Scientist: The target is a bacterial Fido domain-containing protein, and the binder is a helical minibinder of 87 residues.

Target sequence: MKTIHTLTVPDMMWVNAQVCGGQQPWDYATLEEAVFNQYAHGGNHDLAGQAARFLIGFGKLRPFKMGNEATAFVGLVAFLAMNGKGLHLEDADAAAWVENLMAEQAHDGAKAKIEVILEEHGQHGHYGVPDVQGILREALATYPKAVSELKAKGHVAAIA

Starting binder: SEVDELIKQLEETDDEYIILRLLQQLYRIVAERRKKNGGHSEESEEDYERIRKLVEELMEKWGDGESLDEDDIKELIDLIKRFLENN

The two are predicted to dock like this:
Amino acid sequence: MKTIHTLTVPDMMWVNAQVCGGQQPWDYATLEEAVFNQYAHGGNHDLAGQAARFLIGFGKLRPFKMGNEATAFVGLVAFLAMNGKGLHLEDADAAAWVENLMAEQAHDGAKAKIEVILEEHGQHGHYGVPDVQGILREALATYPKAVSELKAKGHVAAIA
Amino acid sequence: SEVDELIKQLEETDDEYIILRLLQQLYRIVAERRKKNGGHSEESEEDYERIRKLVEELMEKWGDGESLDEDDIKELIDLIKRFLENN
């Protein structure tokens, strides 16, 4: 069984700072919980299910003052890339896709939406050790329009 | 073991970002073991709470752009090792 590589709190703090053009106020306990949604139950790995739980959980928990949806999407792309997977998803379509996926009430529906566009992708790094910063930078570079749209819509939809 | 490998990697780096990534991975293991085995020792609960506080403080300092204190990192590693030896 392959080792599943996961994102950490520092990774997501860095992503949010990039998305928002500066570090946003955050709640540590909430961010920790959002990050921990990546872990598989019982050690059995279901990458699409883990990704779905991460994305949906992040959107619900909202650990940052701003940019949660965009931050979560970049995290999703990076999580999949660290584990050799990508999304067959164009930048122009990605914001709407994320919104539709985050509207899912059940994990199985969100998982299914990820599975249908999941594809094999080359890994960053050497000897199975992912280049996490490189992967995060590539995710941001691949989806600039999606990040911008998600940030704008997430800001409008954010409830204090 | 996974713990031994993470600690070895911690000893091989000065990069604060990588240090924090590794410390959070260790903290996750601590939290899992506390959930399974905790509740019988006052010392273990005191160590756990100090671990949790230090992790949060280091993350907050790093997020604020402050340099991390090497003594705090060493204390956290020692607490994690002690907790995992006893639990």
């Amino acid at each position: 069984m392959k080792t599943i590589h996961t994102l950490t709190v520092p990774d997501m703090m860095w992503v949010n700072a990039q998305v928002c053009g500066g570090q946003q106020p955050w709640d540590y306990a909430t961010l920790e919980e959002a990050v921990f949604n990546q872990y598989a139950h019982g050690g059995n790995h279901d990458l699409a299910g883990q990704a779905a739980r991460f994305l949906i959980g992040f959107g619900k928990l909202r650990p940052f003052k701003m940019g949660n949806e965009a931050t979560a999407f970049v995290g999703l792309v990076a999580f999949l890339a660290m584990n050799g997977k990508g999304l067959h998803l164009e930048d122009a379509d990605a914001a709407a896709w994320v919104e539709n996926l985050m509207a899912e009430q059940a994990h199985d529906g969100a998982k299914a939406k990820i599975e249908v566009i999941l594809e094999e992708h080359g890994q960053h790094g050497h000897y199975g050790v992912p280049d996490v910063q490189g992967i995060l930078r590539e995710a941001l570079a691949t989806y600039p329009k999606a990040v911008s749209e998600l940030k704008a819509k997430g800001h409008v939809a954010a409830i204090a | 073991s996974e713990v031994d490998e993470l600690i070895k990697q911690l000893e091989e780096t000065d990069d604060e970002y990588i240090i924090l990534r590794l410390l959070q991975q260790l903290y996750r293991i601590v939290a899992e073991r506390r959930k399974k085995n905790g509740g019988h020792s006052e010392e273990s609960e005191e160590d756990y709470e100090r671990i949790r506080k230090l992790v949060e403080e280091l993350m907050e300092k790093w997020g604020d752009g402050e340099s991390l204190d090497e003594d705090d990192i060493k204390e956290l590693i020692d607490l994690i090792k002690r907790f995992l030896e006893n639990n």

What does the site look like?

Colleague: The target offers nonpolar Val9, Pro10 and Met13, aromatic Trp14, Trp26, Tyr28, Phe36 and Tyr39, and acidic Asp11 and Glu32. The binder meets this site with its second and third helices. Everything we say about structures and binding comes from computed predictions, not measurements.

Scientist: Each variant mutates the best binder so far, the parent. What happens with Arg28 to Lys, Glu56 to Asp and Asp64 to Glu?

Colleague: Predicted affinity falls sharply. In the parent, Arg28 on helix 2 lies against target Phe36 and Tyr39. On helix 3, Glu56 meets target Tyr28, while Asp64 has no steady partner. All charges are preserved, but the variant cannot be placed reliably, so contacts offer no explanation.

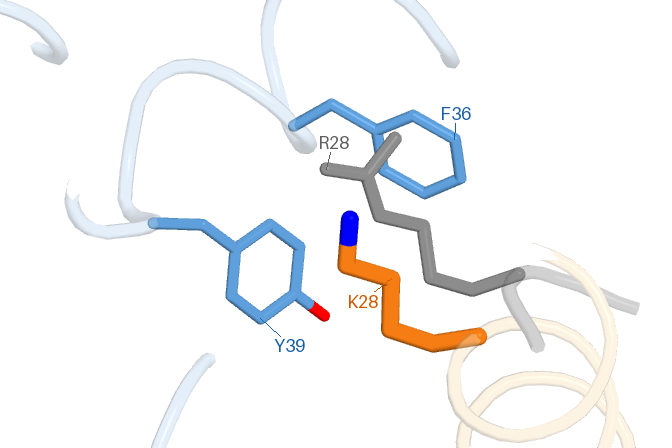
Binder Arg28 to Lys beside target Phe36 and Tyr39, with the old side chain gray, the new one orange and target residues blue. Only one of the repeated predictions is pictured each time, with dashes for its possible hydrogen bonds; the discussion ignores those that don't recur across predictions.

Scientist: What about Ala31 to Lys with Glu60 to Lys?

Colleague: This variant scores above the parent and replaces it. Ala31 on helix 2 has no stable contact, whereas the longer, positive lysine forms a salt bridge with target Glu32. Position 60 goes from packing against target Trp26 to grazing it. The salt bridge seems the likelier benefit, though neither mutation is tested alone.

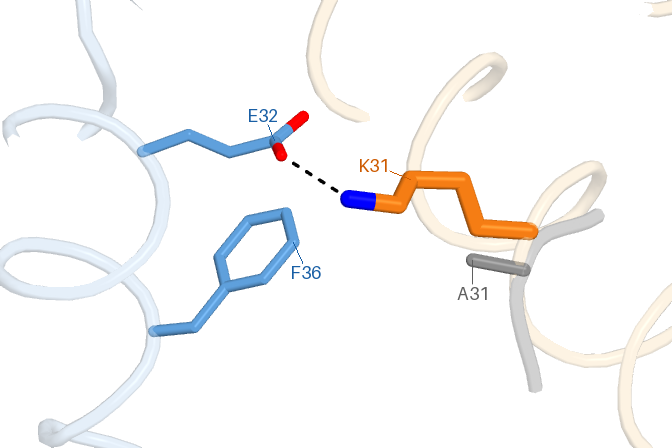
Binder Ala31 to Lys, with target Glu32 and Phe36.

Scientist: With both lysines in place, how do Arg28 to Ile, Val55 to Trp and Glu56 to Ser fare?

Colleague: The calculation strongly disfavors them. Ile28 still touches target Tyr39, but loses arginine's hydrogen bond to it and the contact with target Phe36. Trp55 adds a hydrogen bond to target Tyr28, while the short Ser56 lets go of that ring. The losses may outweigh the new bond.

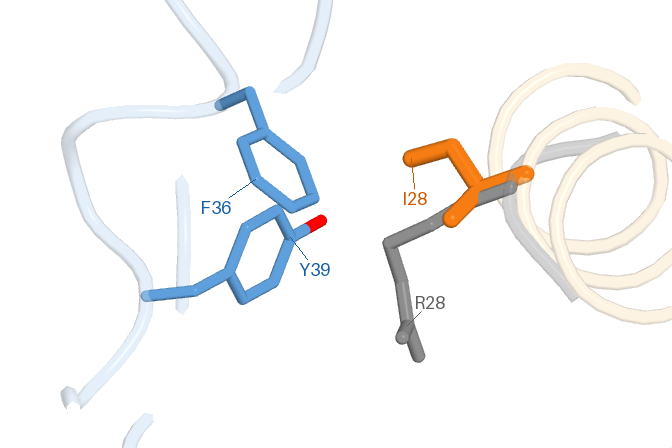
Binder Arg28 to Ile, with target Phe36 and Tyr39.

Scientist: And Tyr17 to Phe, Lys31 to Ser and Glu56 to Asp?

Colleague: That variant is predicted to bind much worse. Phe17 on helix 2 keeps tyrosine's packing but lacks the hydroxyl that bonds to target Asp11. Ser31 gives up the salt bridge to target Glu32, and the shorter Asp56 hardly reaches target Tyr28. Any of these could contribute.

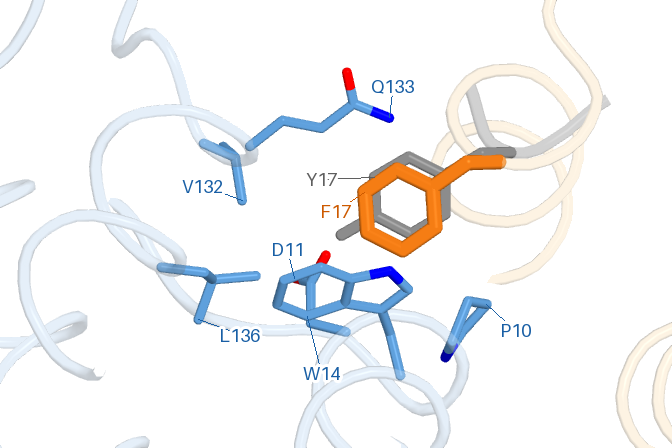
Binder Tyr17 to Phe, with target Pro10, Asp11 and Gln133.

Scientist: What comes of Arg28 to His and Met59 to His?

Colleague: The score is about level, so the parent stays. His28 keeps contact with target Phe36 and Tyr39 without the hydrogen bond, suggesting that bond is dispensable. On helix 3, His59 covers target Val9, Pro10 and Tyr28 as methionine does, while trading target Trp26 for Met13.

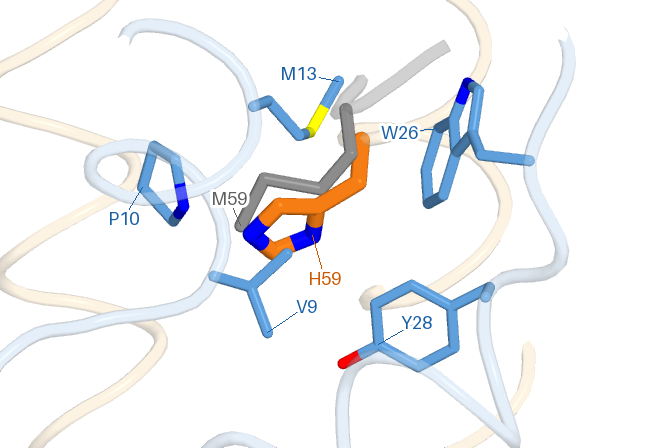
Binder Met59 to His, with target Val9, Pro10, Met13, Trp26 and Tyr28.

Scientist: How about Tyr17 to Leu, Tyr27 to Phe and Met59 to Gln?

Colleague: They score far below the parent. Leu17 touches target Pro10 and Trp14 but loses target Asp11 and Gln133. Position 27 is marginal with either ring. Gln59 hydrogen bonds to target Tyr28, yet leaves target Trp26, and its amide may be costly to bury among nonpolar neighbors.

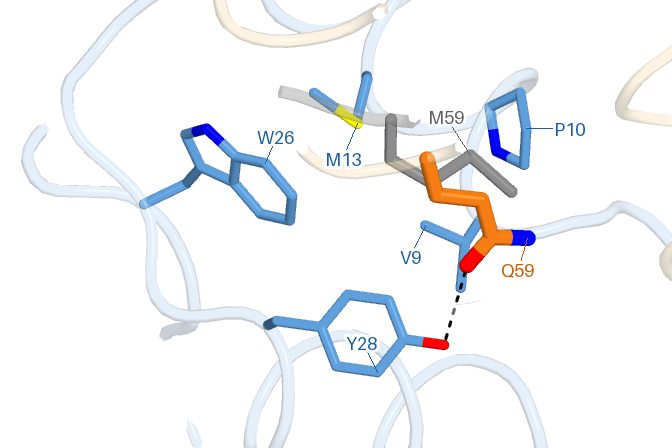
Binder Met59 to Gln, with target Val9, Pro10, Trp26 and Tyr28.

Scientist: Suppose Tyr17 to Phe is paired with Leu20 to Ala?

Colleague: Predicted affinity falls a long way. Phe17 picks up target Trp14 but again cannot hydrogen bond to target Asp11. Ala20 still meets target Pro10, with less nonpolar surface than leucine offers. Both the missing bond and the thinner packing are plausible causes.

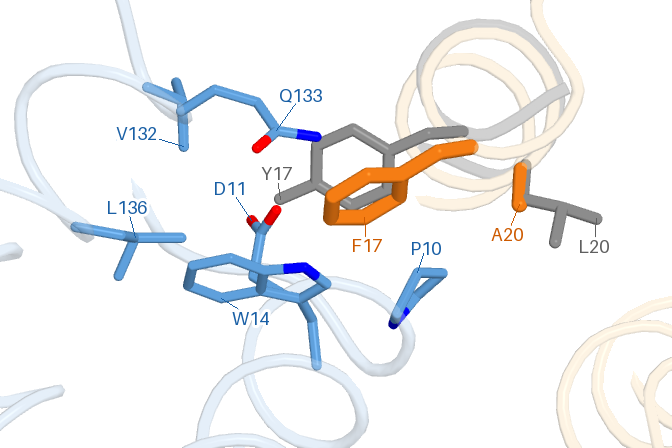
Binder Tyr17 to Phe and Leu20 to Ala, with target Pro10, Asp11 and Trp14.

Scientist: What do Arg28 to Met and Trp62 to Phe do?

Colleague: The result is far inferior by the score. Met28 retains target Phe36 and Tyr39 without a hydrogen bond. On helix 3, the smaller Phe62 keeps target Pro10 but loses target Met13. Since the His28 variant tolerates losing that same bond, I suspect the smaller ring, though methionine may also contribute.

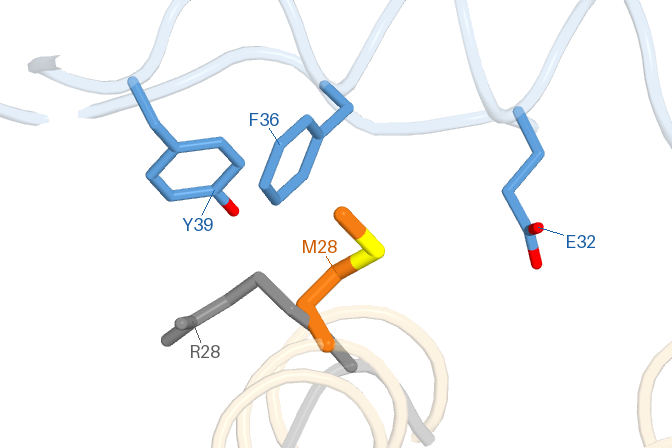
Binder Arg28 to Met, with target Glu32, Phe36 and Tyr39.

Scientist: And Arg21 to Lys, Gln25 to Arg and Glu56 to Lys?

Colleague: This one is predicted to bind worse. Lys21 on helix 2 preserves the salt bridge to target Asp11, but loses target Val132 and the hydrogen bond to target Thr6's backbone. Arg25 takes up that bond, where glutamine only skims target Thr8. Lys56 still meets target Tyr28, with its charge reversed. These contacts don't clearly explain the decline.

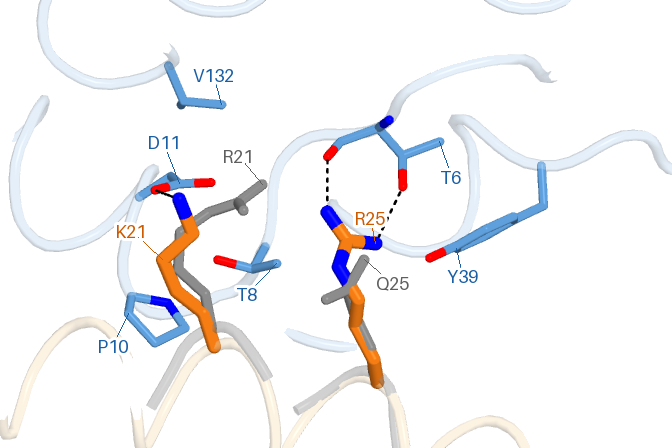
Binder Arg21 to Lys and Gln25 to Arg, with target Thr6, Thr8, Asp11 and Val132.

Scientist: Where do Gln24 to Asn, Tyr27 to Thr and Met59 to Ile land?

Colleague: Roughly even with the parent, which is kept. Asn24 on helix 2 holds glutamine's contacts with target Thr8, Val9 and Pro10 and bonds to that valine's backbone. Position 27 remains peripheral, and Ile59 exchanges target Trp26 for Met13. Much the same surface is covered, which may explain the tie.

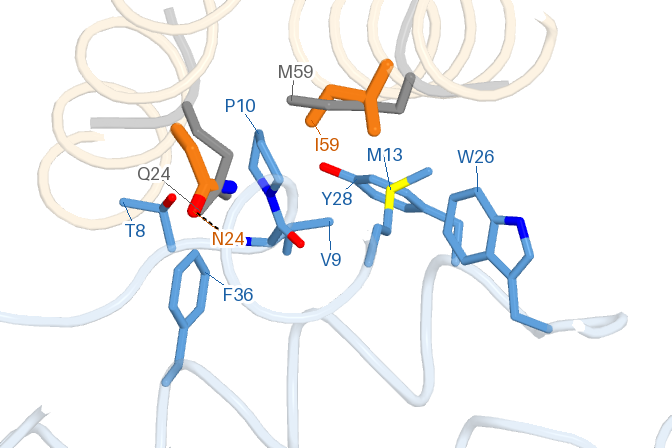
Binder Gln24 to Asn and Met59 to Ile, with target Thr8, Val9, Pro10 and Met13.

Scientist: What about Arg21 to Leu with Gln24 to Leu?

Colleague: Predicted affinity is essentially unchanged, and the parent stays. Leu21 gives up the salt bridge to target Asp11 and rests on target Thr8 and Pro10. Leu24 meets target Val9, Pro10 and Tyr28. This packing may compensate, along with new hydrogen bonds from binder Tyr17 and Trp62.

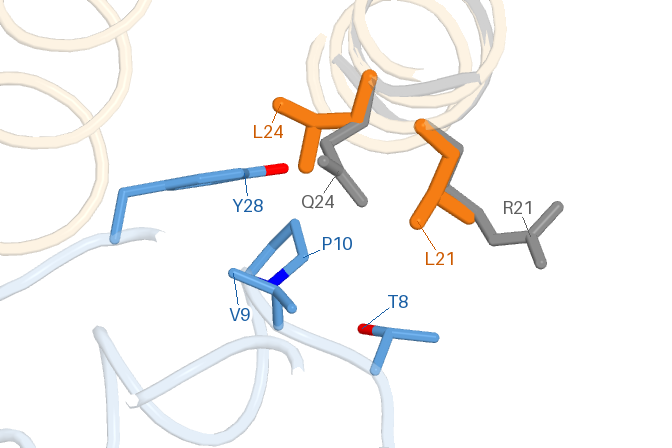
Binder Gln24 to Leu and Arg21 to Leu, with target Thr8, Val9, Pro10 and Tyr28, the old binder overlaid on the new pose.

Scientist: How do Gln9 to Asn, Tyr17 to Lys and Glu56 to Met fare?

Colleague: They are heavily disfavored by the calculation. No dependable pose emerges, so the new contacts are unknown. Binder Gln9 on helix 1 has no steady target partner, which points tentatively to losing Tyr17's ring against target Pro10 or Glu56 beside target Tyr28.

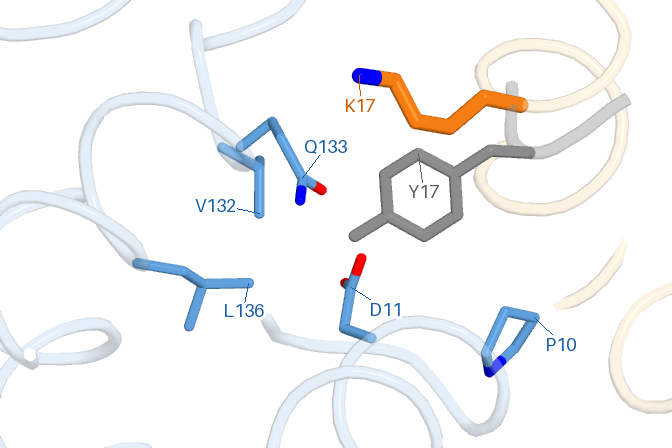
Binder Tyr17 to Lys, with target Pro10, Asp11 and Gln133.

Scientist: And Tyr17 to His, Gln24 to Phe and Gly63 to Ser?

Colleague: Predicted affinity rises, and this variant becomes the parent. His17 keeps target Pro10 and the hydrogen bond to target Asp11, and gains target Trp14, while binder Ile18 takes over target Gln133. Phe24 retains glutamine's packing and extends to target Val35 and Phe36, a nonpolar surface suited to a ring. On helix 3, where glycine only brushes the target, Ser63 packs against and hydrogen bonds to target Trp26. Any of these mutations may help.

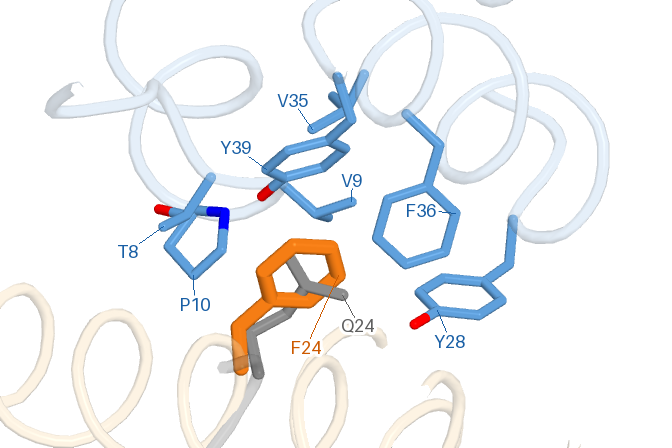
Binder Gln24 to Phe, with target Thr8, Val9, Pro10, Val35 and Phe36.

Scientist: From that parent, what follows from Leu20 to Tyr, Tyr27 to Phe and Ser63 to Met?

Colleague: The variant scores far below it. In the parent, Leu20 sits on target Pro10, while the hydroxyls of Tyr27 and Ser63 bond to target Glu32 and Trp26, respectively. Removing both and enlarging position 20 could spoil the fit, but the predicted pose is too uncertain to tell.

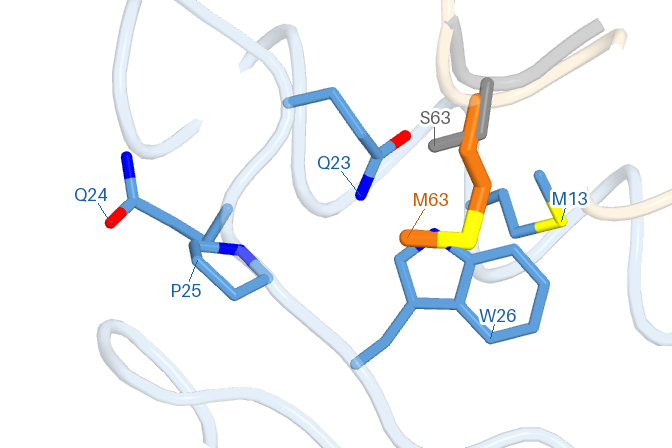
Binder Ser63 to Met, with target Met13, Gln23 and Trp26, the variant overlaid on the parent's pose.

Scientist: What about Arg21 to Gln with Glu56 to Asn?

Colleague: That pair is predicted to bind far worse. Neutral Gln21 hydrogen bonds to target Thr6 but cannot form the salt bridge with target Asp11, and Asn56 loses target Tyr28. The binder shifts, taking His17 off target Pro10 and Trp14, so the replaced side chains may help position it.

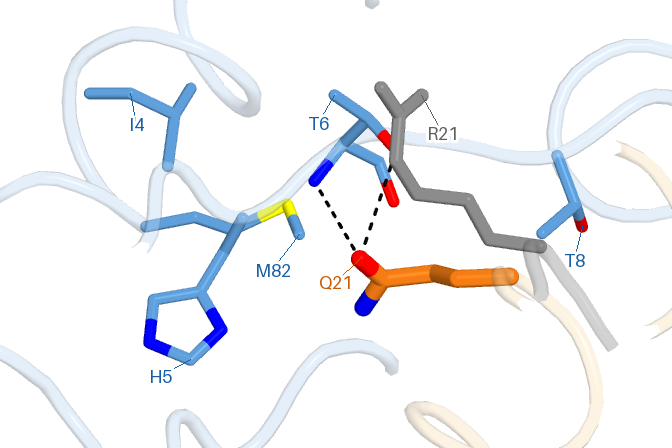
Binder Arg21 to Gln, with target Thr6 and Thr8, the old binder overlaid on the new pose.

Scientist: And Arg21 to Ile with Phe24 to Gln?

Colleague: Predicted affinity falls steeply. Ile21 loses arginine's polar bonds and scarcely meets the target. Gln24 bonds to target Val9's backbone but gives up target Pro10, Val35 and Phe36, and the pose shifts again. Given the earlier tie with two leucines, losing Arg21 may be tolerable only when other contacts compensate.

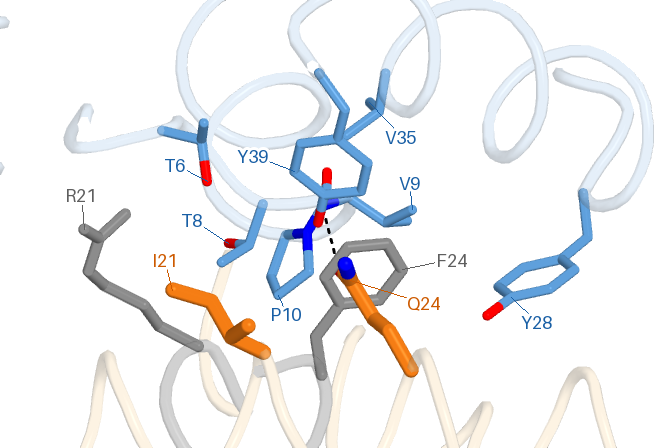
Binder Phe24 to Gln and Arg21 to Ile, with target Thr6, Thr8, Val9, Pro10 and Val35.

Scientist: How do Leu20 to Phe and Arg28 to Ile compare?

Colleague: By the score, they are greatly inferior to the parent. Phe20 meets target Pro10 just as leucine does, but Ile28 keeps no stable contact. Target Phe36 also loses binder Phe24 and Lys31, suggesting that this aromatic patch is left poorly covered.

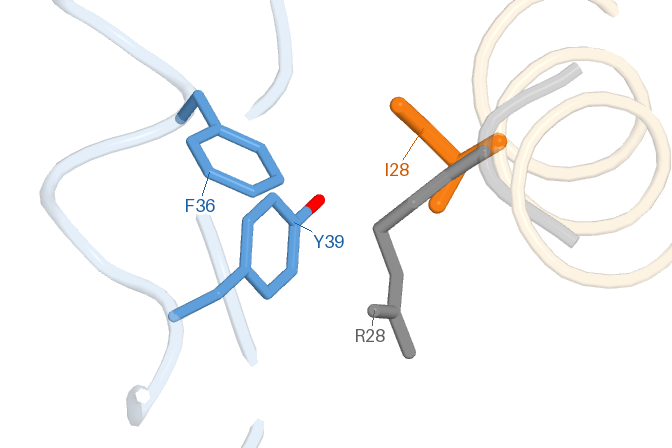
Binder Arg28 to Ile, with target Phe36 and Tyr39.

Scientist: Which design comes out best overall?

Colleague: The one carrying Tyr17 to His, Gln24 to Phe, Ala31 to Lys, Glu60 to Lys and Gly63 to Ser. It scores far above the starting binder, and its interface is predicted with confidence.

Final binder: SEVDELIKQLEETDDEHIILRLLFQLYRIVKERRKKNGGHSEESEEDYERIRKLVEELMKKWSDGESLDEDDIKELIDLIKRFLENN

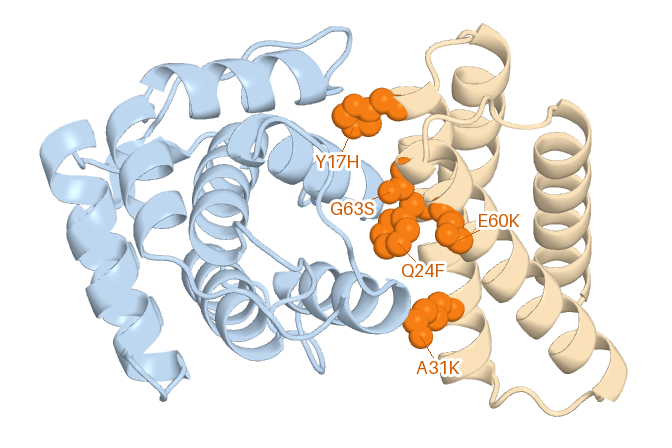
The final complex, with the target pale blue, the binder pale orange and side chains that differ from the start as orange spheres.

Scientist: So what does this target want from a binder?

Colleague: The mutations come in groups, so individual preferences are inferred. On binder helix 2, the predictions favor a ring at 17 that can hydrogen bond to target Asp11, leucine at 20 against target Pro10, and arginine at 21 linking target Asp11 and Thr6. They also favor phenylalanine at 24 reaching target Val35 and Phe36, arginine or histidine at 28 against target Phe36 and Tyr39, and lysine at 31 opposite target Glu32.

On helix 3, they favor glutamate at 56 beside target Tyr28, tryptophan at 62 across target Pro10 and Met13, and serine at 63 bonding to target Trp26. Position 59 appears to accept methionine, isoleucine or histidine over target Val9, Pro10 and Tyr28.

The predictions argue against dropping the hydrogen bond at binder position 17, resizing Leu20, replacing Glu56, shrinking Trp62, putting isoleucine at 28, or removing Arg21 without compensating contacts. Even swaps that preserve charge or an aromatic ring appear in strongly disfavored variants, so reach and hydrogen bonding seem to matter alongside chemical class.